Side-chain replacements in a nanobody against a Ferruginibacter response regulator

Target, a response regulator from Ferruginibacter: MEQSLTKKPVILLIDDDKDLLELMKRKLIKEGCVVNISQNGAKINEIIADQTPDCILLDIHMIGVNGSDICKKLKSEDQTSNIPILLLSANHNIEKIAVICGADGYISKPMDISLFVEKIKSALKLKLSL

Starting nanobody: DVQLVESGGGLVQAGGSLGLSCAASGTDISKNSLGWYRQAPGKQREMVATSAYDGTTAYADSAKGRFTISRDNAKNTVYLQMNSLKPEDTAVYYCNYQESNEFGIFQQYWGQGTQVTVSS

The starting binder lays CDR1 and CDR2 against a target helix bearing Lys96, Val99 and Ile100. Its CDR3 pairs backbone to backbone with target Asp104 and Tyr106 and reaches a second helix around Ser122. Numbering is sequential along each chain, without an antibody scheme. All structures and binding outcomes here are computed predictions, not measurements. Every replacement is in the binder, and each variant is made from and compared with the template, the best design so far.

What does Ser33Gln+Phe106Leu do in CDR1 and CDR3?

Result: It is predicted to bind worse. Leu106 keeps the backbone bond to target Asp104 but loses the ring's contacts with Glu95, Ala103 and Tyr106. Gln33 adds target Lys96 to its Val99 contact. The lost packing may be responsible, though neither replacement is isolated.

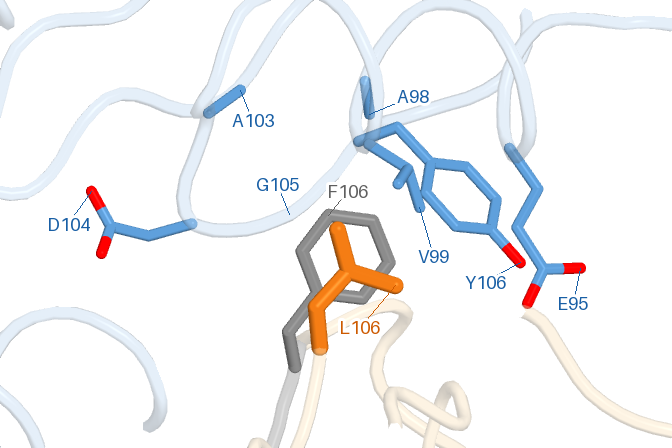
Phe106Leu near target Glu95, Val99 and Tyr106, with the old side chain gray, the new one orange and target residues blue. In every panel, a dashed line is a polar contact in that particular model; only those that persist from model to model count as bonds in the text.

How does Ser33Phe+Phe106Val fare at the same positions?

Result: Predicted binding is worse. Phe33 reaches target Glu95 and Lys96 as well as Val99, but the short Val106 touches only target Asp104. Extra CDR1 contact apparently cannot make up for a poorly filled CDR3 site.

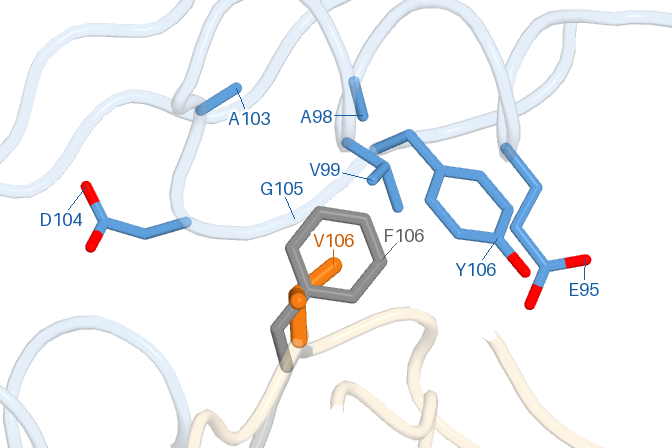
Phe106Val beside target Ala98, Val99 and Asp104.

What is the effect of Gln108His in CDR3?

Result: The variant is predicted to bind worse, so the starting design remains the template. Glutamine and histidine both merely graze target Asp104, and the contacts do not explain the difference.

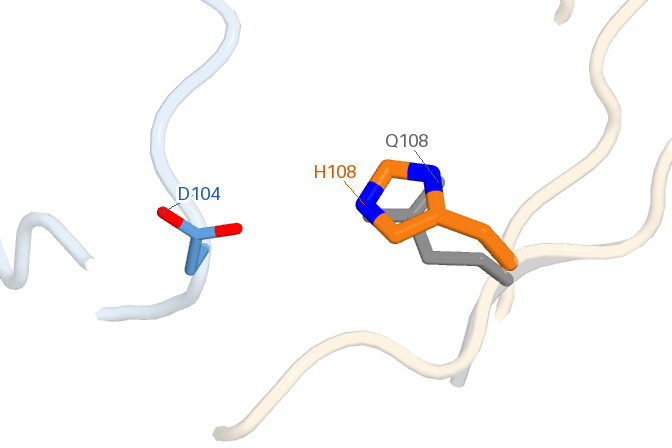
Gln108His beside target Asp104.

What follows from Ala52Phe in CDR2?

Result: This variant is predicted to bind better and becomes the template. Alanine meets only target Lys96, whereas phenylalanine also covers Val99 and Ile100. Burying more of this nonpolar helix face probably explains the gain. Nearby, binder Tyr53 picks up a contact with target Glu95, while several framework contacts rearrange.

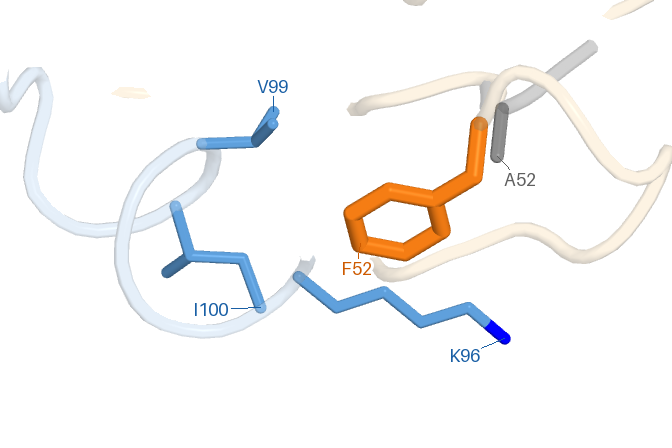
Ala52Phe with target Lys96, Val99 and Ile100, the old binder laid onto the new pose.

How does the template respond to Phe52Asn+Phe106Tyr?

Result: Predicted binding is far worse, and no reliable bound arrangement emerges. In the template, Phe52 covers target Lys96, Val99 and Ile100, and Phe106 lies between target Ala98 and Val99 on one side and Asp104 to Tyr106 on the other. Asparagine is smaller and polar, and tyrosine adds a hydroxyl. Either could disturb that packing, and this variant cannot separate them.

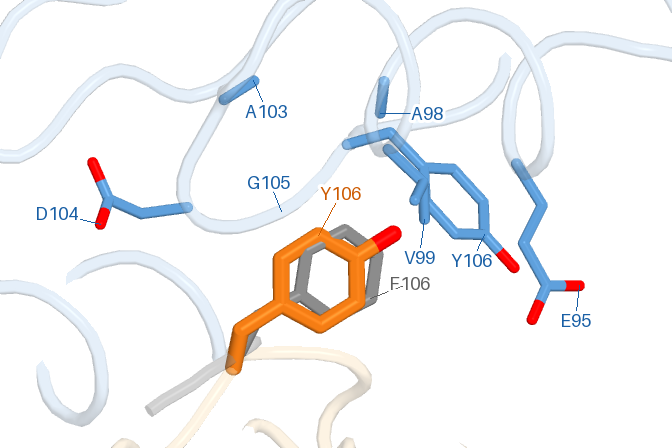
Phe106Tyr with target Ala98, Val99, Asp104 and Tyr106.

What happens with Phe52Leu+Gln98Val, in CDR2 and CDR3?

Result: It is predicted to bind about as well, and the template stays. Leu52 meets target Lys96, Val99 and Ile100 just as phenylalanine does, which suggests that nonpolar bulk matters here more than aromaticity. Binder Val98 cannot make glutamine's hydrogen bond to the backbone of target Val99 and hardly reaches that residue, yet the pair shows no clear net cost.

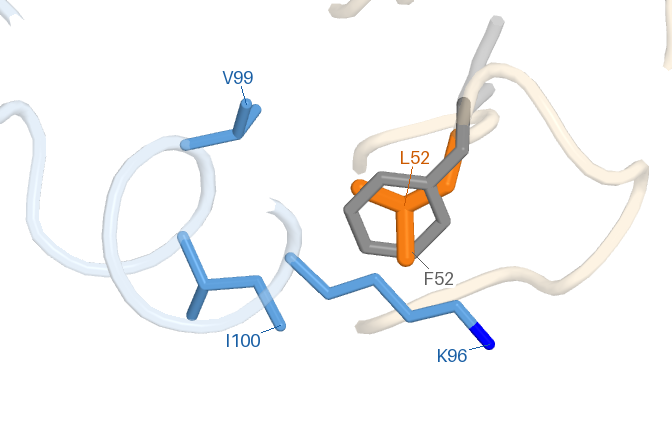
Phe52Leu against target Lys96, Val99 and Ile100.

What does Gly104Arg+Ile105Arg do in CDR3?

Result: This variant is predicted to bind far worse. In the template, binder Gly104 pairs with the backbone of target Tyr106, and Ile105 nestles among target Leu86, Lys119, Ser122, Ala123 and Leu126. Neither arginine holds a lasting contact, and the binder shifts on the target. A long, charged side chain probably suits neither the close backbone pairing nor the largely nonpolar pocket, though the share of each is unknown.

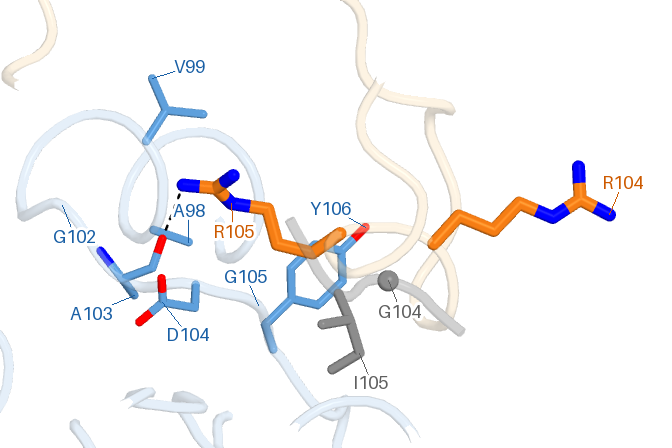
Gly104Arg+Ile105Arg with target Val99, Asp104 and Tyr106.

How does Asn101Leu, also in CDR3, compare?

Result: Predicted binding is essentially unchanged, and the replacement is not kept. Asparagine's hydrogen bond to target Ser122 gives way to a faint leucine contact with target Leu126. Binder Gln108 gains a hydrogen bond to the backbone of target Gly102. The Ser122 bond seems dispensable, or at least replaceable.

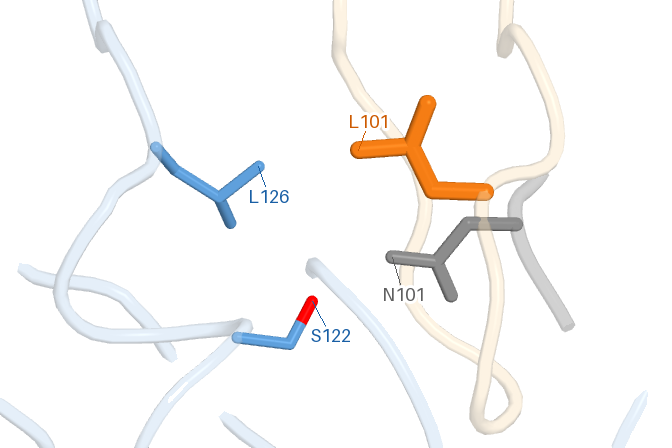
Asn101Leu near target Ser122 and Leu126.

And what of Asn101Tyr?

Result: It is predicted to bind worse. Tyrosine also gives up the bond to target Ser122, but leucine does so without penalty, so the cause probably lies elsewhere. The ring settles against target Leu126, while binder Ile105 loses its own contact there and binder Gln107 loses a hydrogen bond to the backbone of target Lys127. The bulky newcomer may be displacing its neighbours.

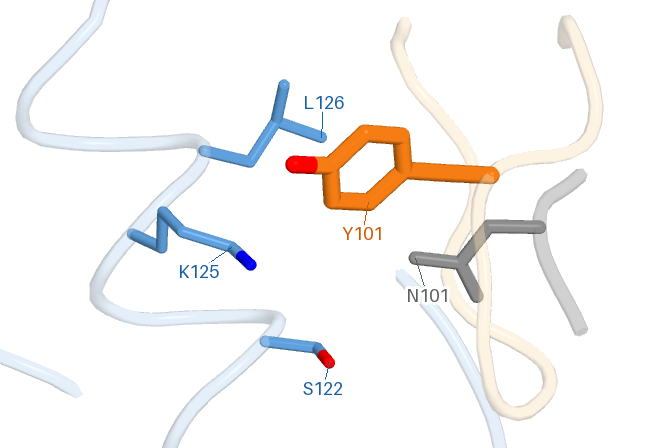
Asn101Tyr near target Ser122, Lys125 and Leu126.

What comes of Phe52Tyr+Phe106Tyr?

Result: The variant is predicted to bind about the same, so both phenylalanines stay. Tyr52 keeps target Lys96 and Val99 but leaves Ile100, which binder Met47 now touches. Binder Tyr106 retains its backbone bond to target Asp104 but loses target Ala98 and Tyr106, and the backbone bond from binder Gly104 also goes. Since tyrosine at 106 is tolerated here, asparagine becomes the likelier cause of the large drop with Phe52Asn+Phe106Tyr.

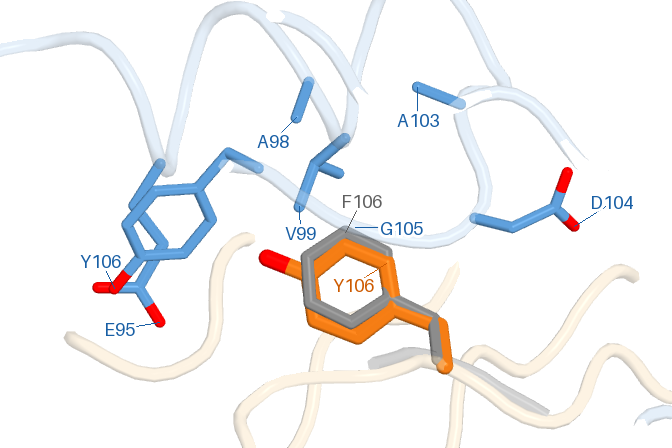
Phe106Tyr among target Ala98, Val99, Asp104 and Gly105.

How does Phe52His+Phe103Met fare?

Result: Binding is predicted to be far worse. His52 touches only target Lys96, letting go of Val99 and Ile100. In CDR3, Met103 trades target Ser122 for Leu115 while keeping Glu118 and Lys119. Poor coverage of the nonpolar patch by the more polar histidine fits the other variants at 52, but a contribution from methionine cannot be excluded.

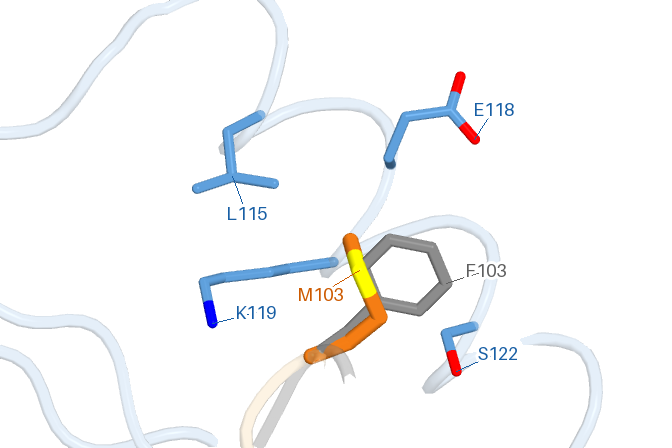
Phe103Met with target Leu115, Glu118, Lys119 and Ser122.

What is the effect of Ser33Ile+Tyr53Leu, in CDR1 and CDR2?

Result: Predicted binding stays about level, and the template is retained. Ile33 adds target Glu95 to serine's contact with Val99. Leu53 gives up tyrosine's contacts with target Glu95 and Lys96 and finds no consistent partner. The gain and loss may cancel, or both may matter little.

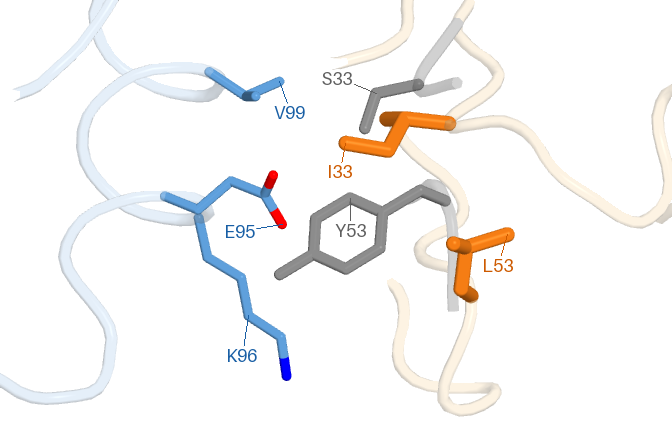
Ser33Ile+Tyr53Leu near target Glu95, Lys96 and Val99.

What does Phe106Asp do on its own?

Result: It is predicted to bind far worse, and the binder can no longer be placed on the target with confidence. The phenylalanine ring rests on target Ala98, Val99 and the stretch from Asp104 to Tyr106. Aspartate is probably too small for this site and costly to bury, and its charge may be repelled by target Asp104.

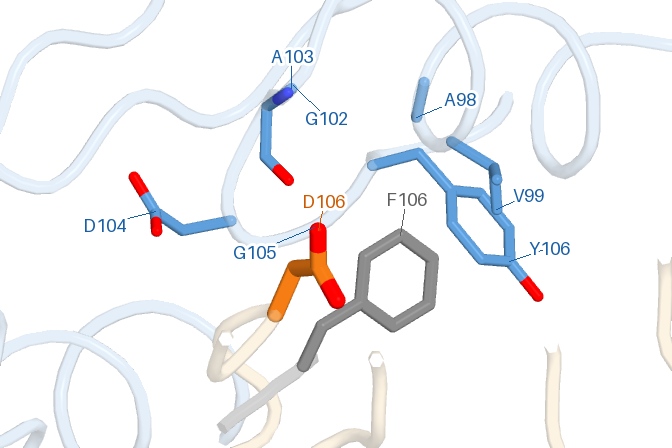
Phe106Asp with target Ala98, Val99 and Asp104, the variant laid onto the template's pose.

What follows from Gln108Arg?

Result: The prediction is for worse binding. In the current template, Gln108 donates a hydrogen bond to the backbone of target Ala103. Arginine keeps it, adds another to the backbone of target Val99 and touches Gly102. However, binder Ser33, Arg45 and Ile105 lose contact with target Val99, Leu130 and Lys119, respectively. Those losses, or the cost of partly burying a charge, may outweigh the new bond.

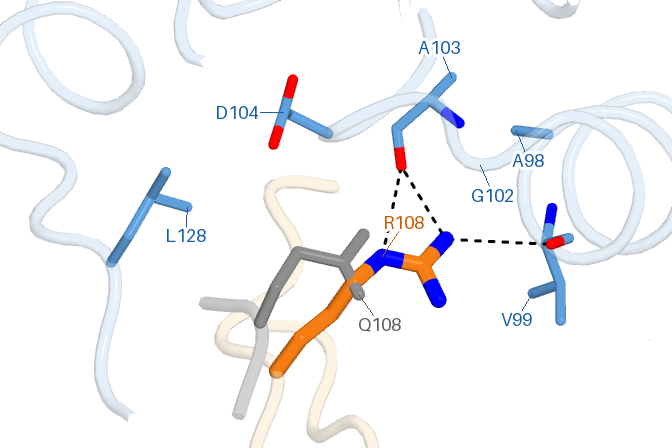
Gln108Arg near target Val99, Gly102 and Ala103.

How does Ala58Tyr+Phe103Leu, in CDR2 and CDR3, compare?

Result: This variant is predicted to bind better and becomes the template. Ala58 only brushes target Ile100, whereas Tyr58 lies against it, joined by binder Met47. Leu103 keeps its contact with target Glu118 and its backbone hydrogen bond to Lys119, but loses the ring's packing against Lys119 and Ser122. Fuller burial of target Ile100 is a plausible source of the gain, though neither replacement is tested alone.

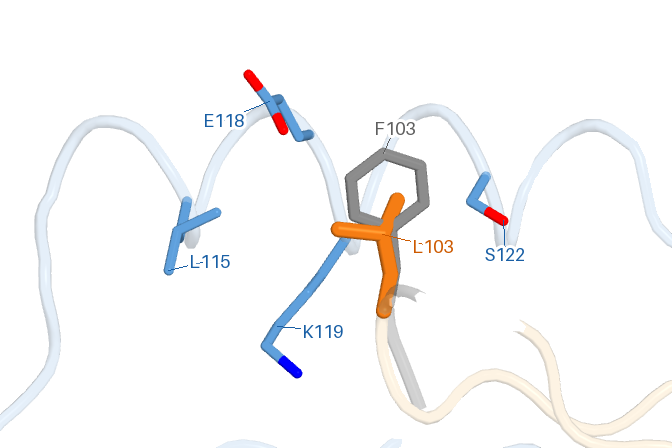
Phe103Leu with target Leu115, Glu118, Lys119 and Ser122.

The best design overall carries Ala52Phe+Ala58Tyr+Phe103Leu. It is predicted to bind far better than the starting nanobody, and its interface is modelled with confidence.

Final nanobody: DVQLVESGGGLVQAGGSLGLSCAASGTDISKNSLGWYRQAPGKQREMVATSFYDGTTYYADSAKGRFTISRDNAKNTVYLQMNSLKPEDTAVYYCNYQESNELGIFQQYWGQGTQVTVSS

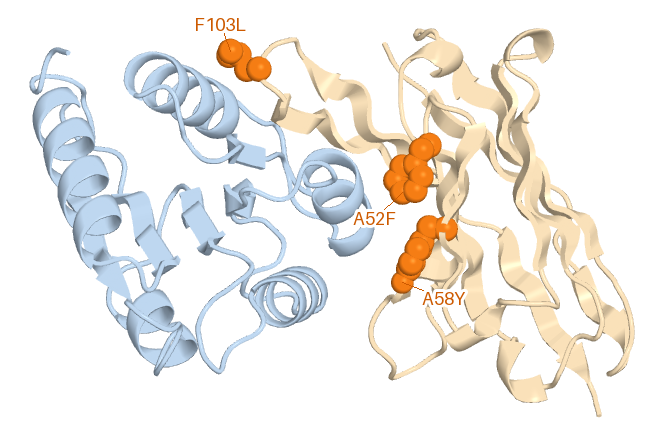
The final complex, with the target pale blue, the binder pale orange and the side chains of Ala52Phe+Ala58Tyr+Phe103Leu as orange spheres.

Against this target, the predictions favor a binder that covers the helix face at Val99 and Ile100. Binder position 52 does best with a large, mostly nonpolar side chain: phenylalanine improves on alanine, and leucine and tyrosine appear acceptable in paired variants. Tyrosine at 58 with leucine at 103 is favored as a pair. Beside the patch, binder Asp54 and Thr56 offer target Lys96 a salt bridge and a hydrogen bond, although neither is varied.

In CDR3, the predictions favor keeping Gly104, Ile105 and an aromatic ring at 106, which together pair with the target's backbone and fill its nonpolar sites. Glutamine is preferred to histidine or arginine at 108, and position 101 accepts asparagine or leucine more readily than tyrosine. The clearest thing to avoid is charge in binder positions 104 to 106. Variants with leucine or valine at 106, or asparagine or histidine at 52, are also disfavored, though each carries a second replacement.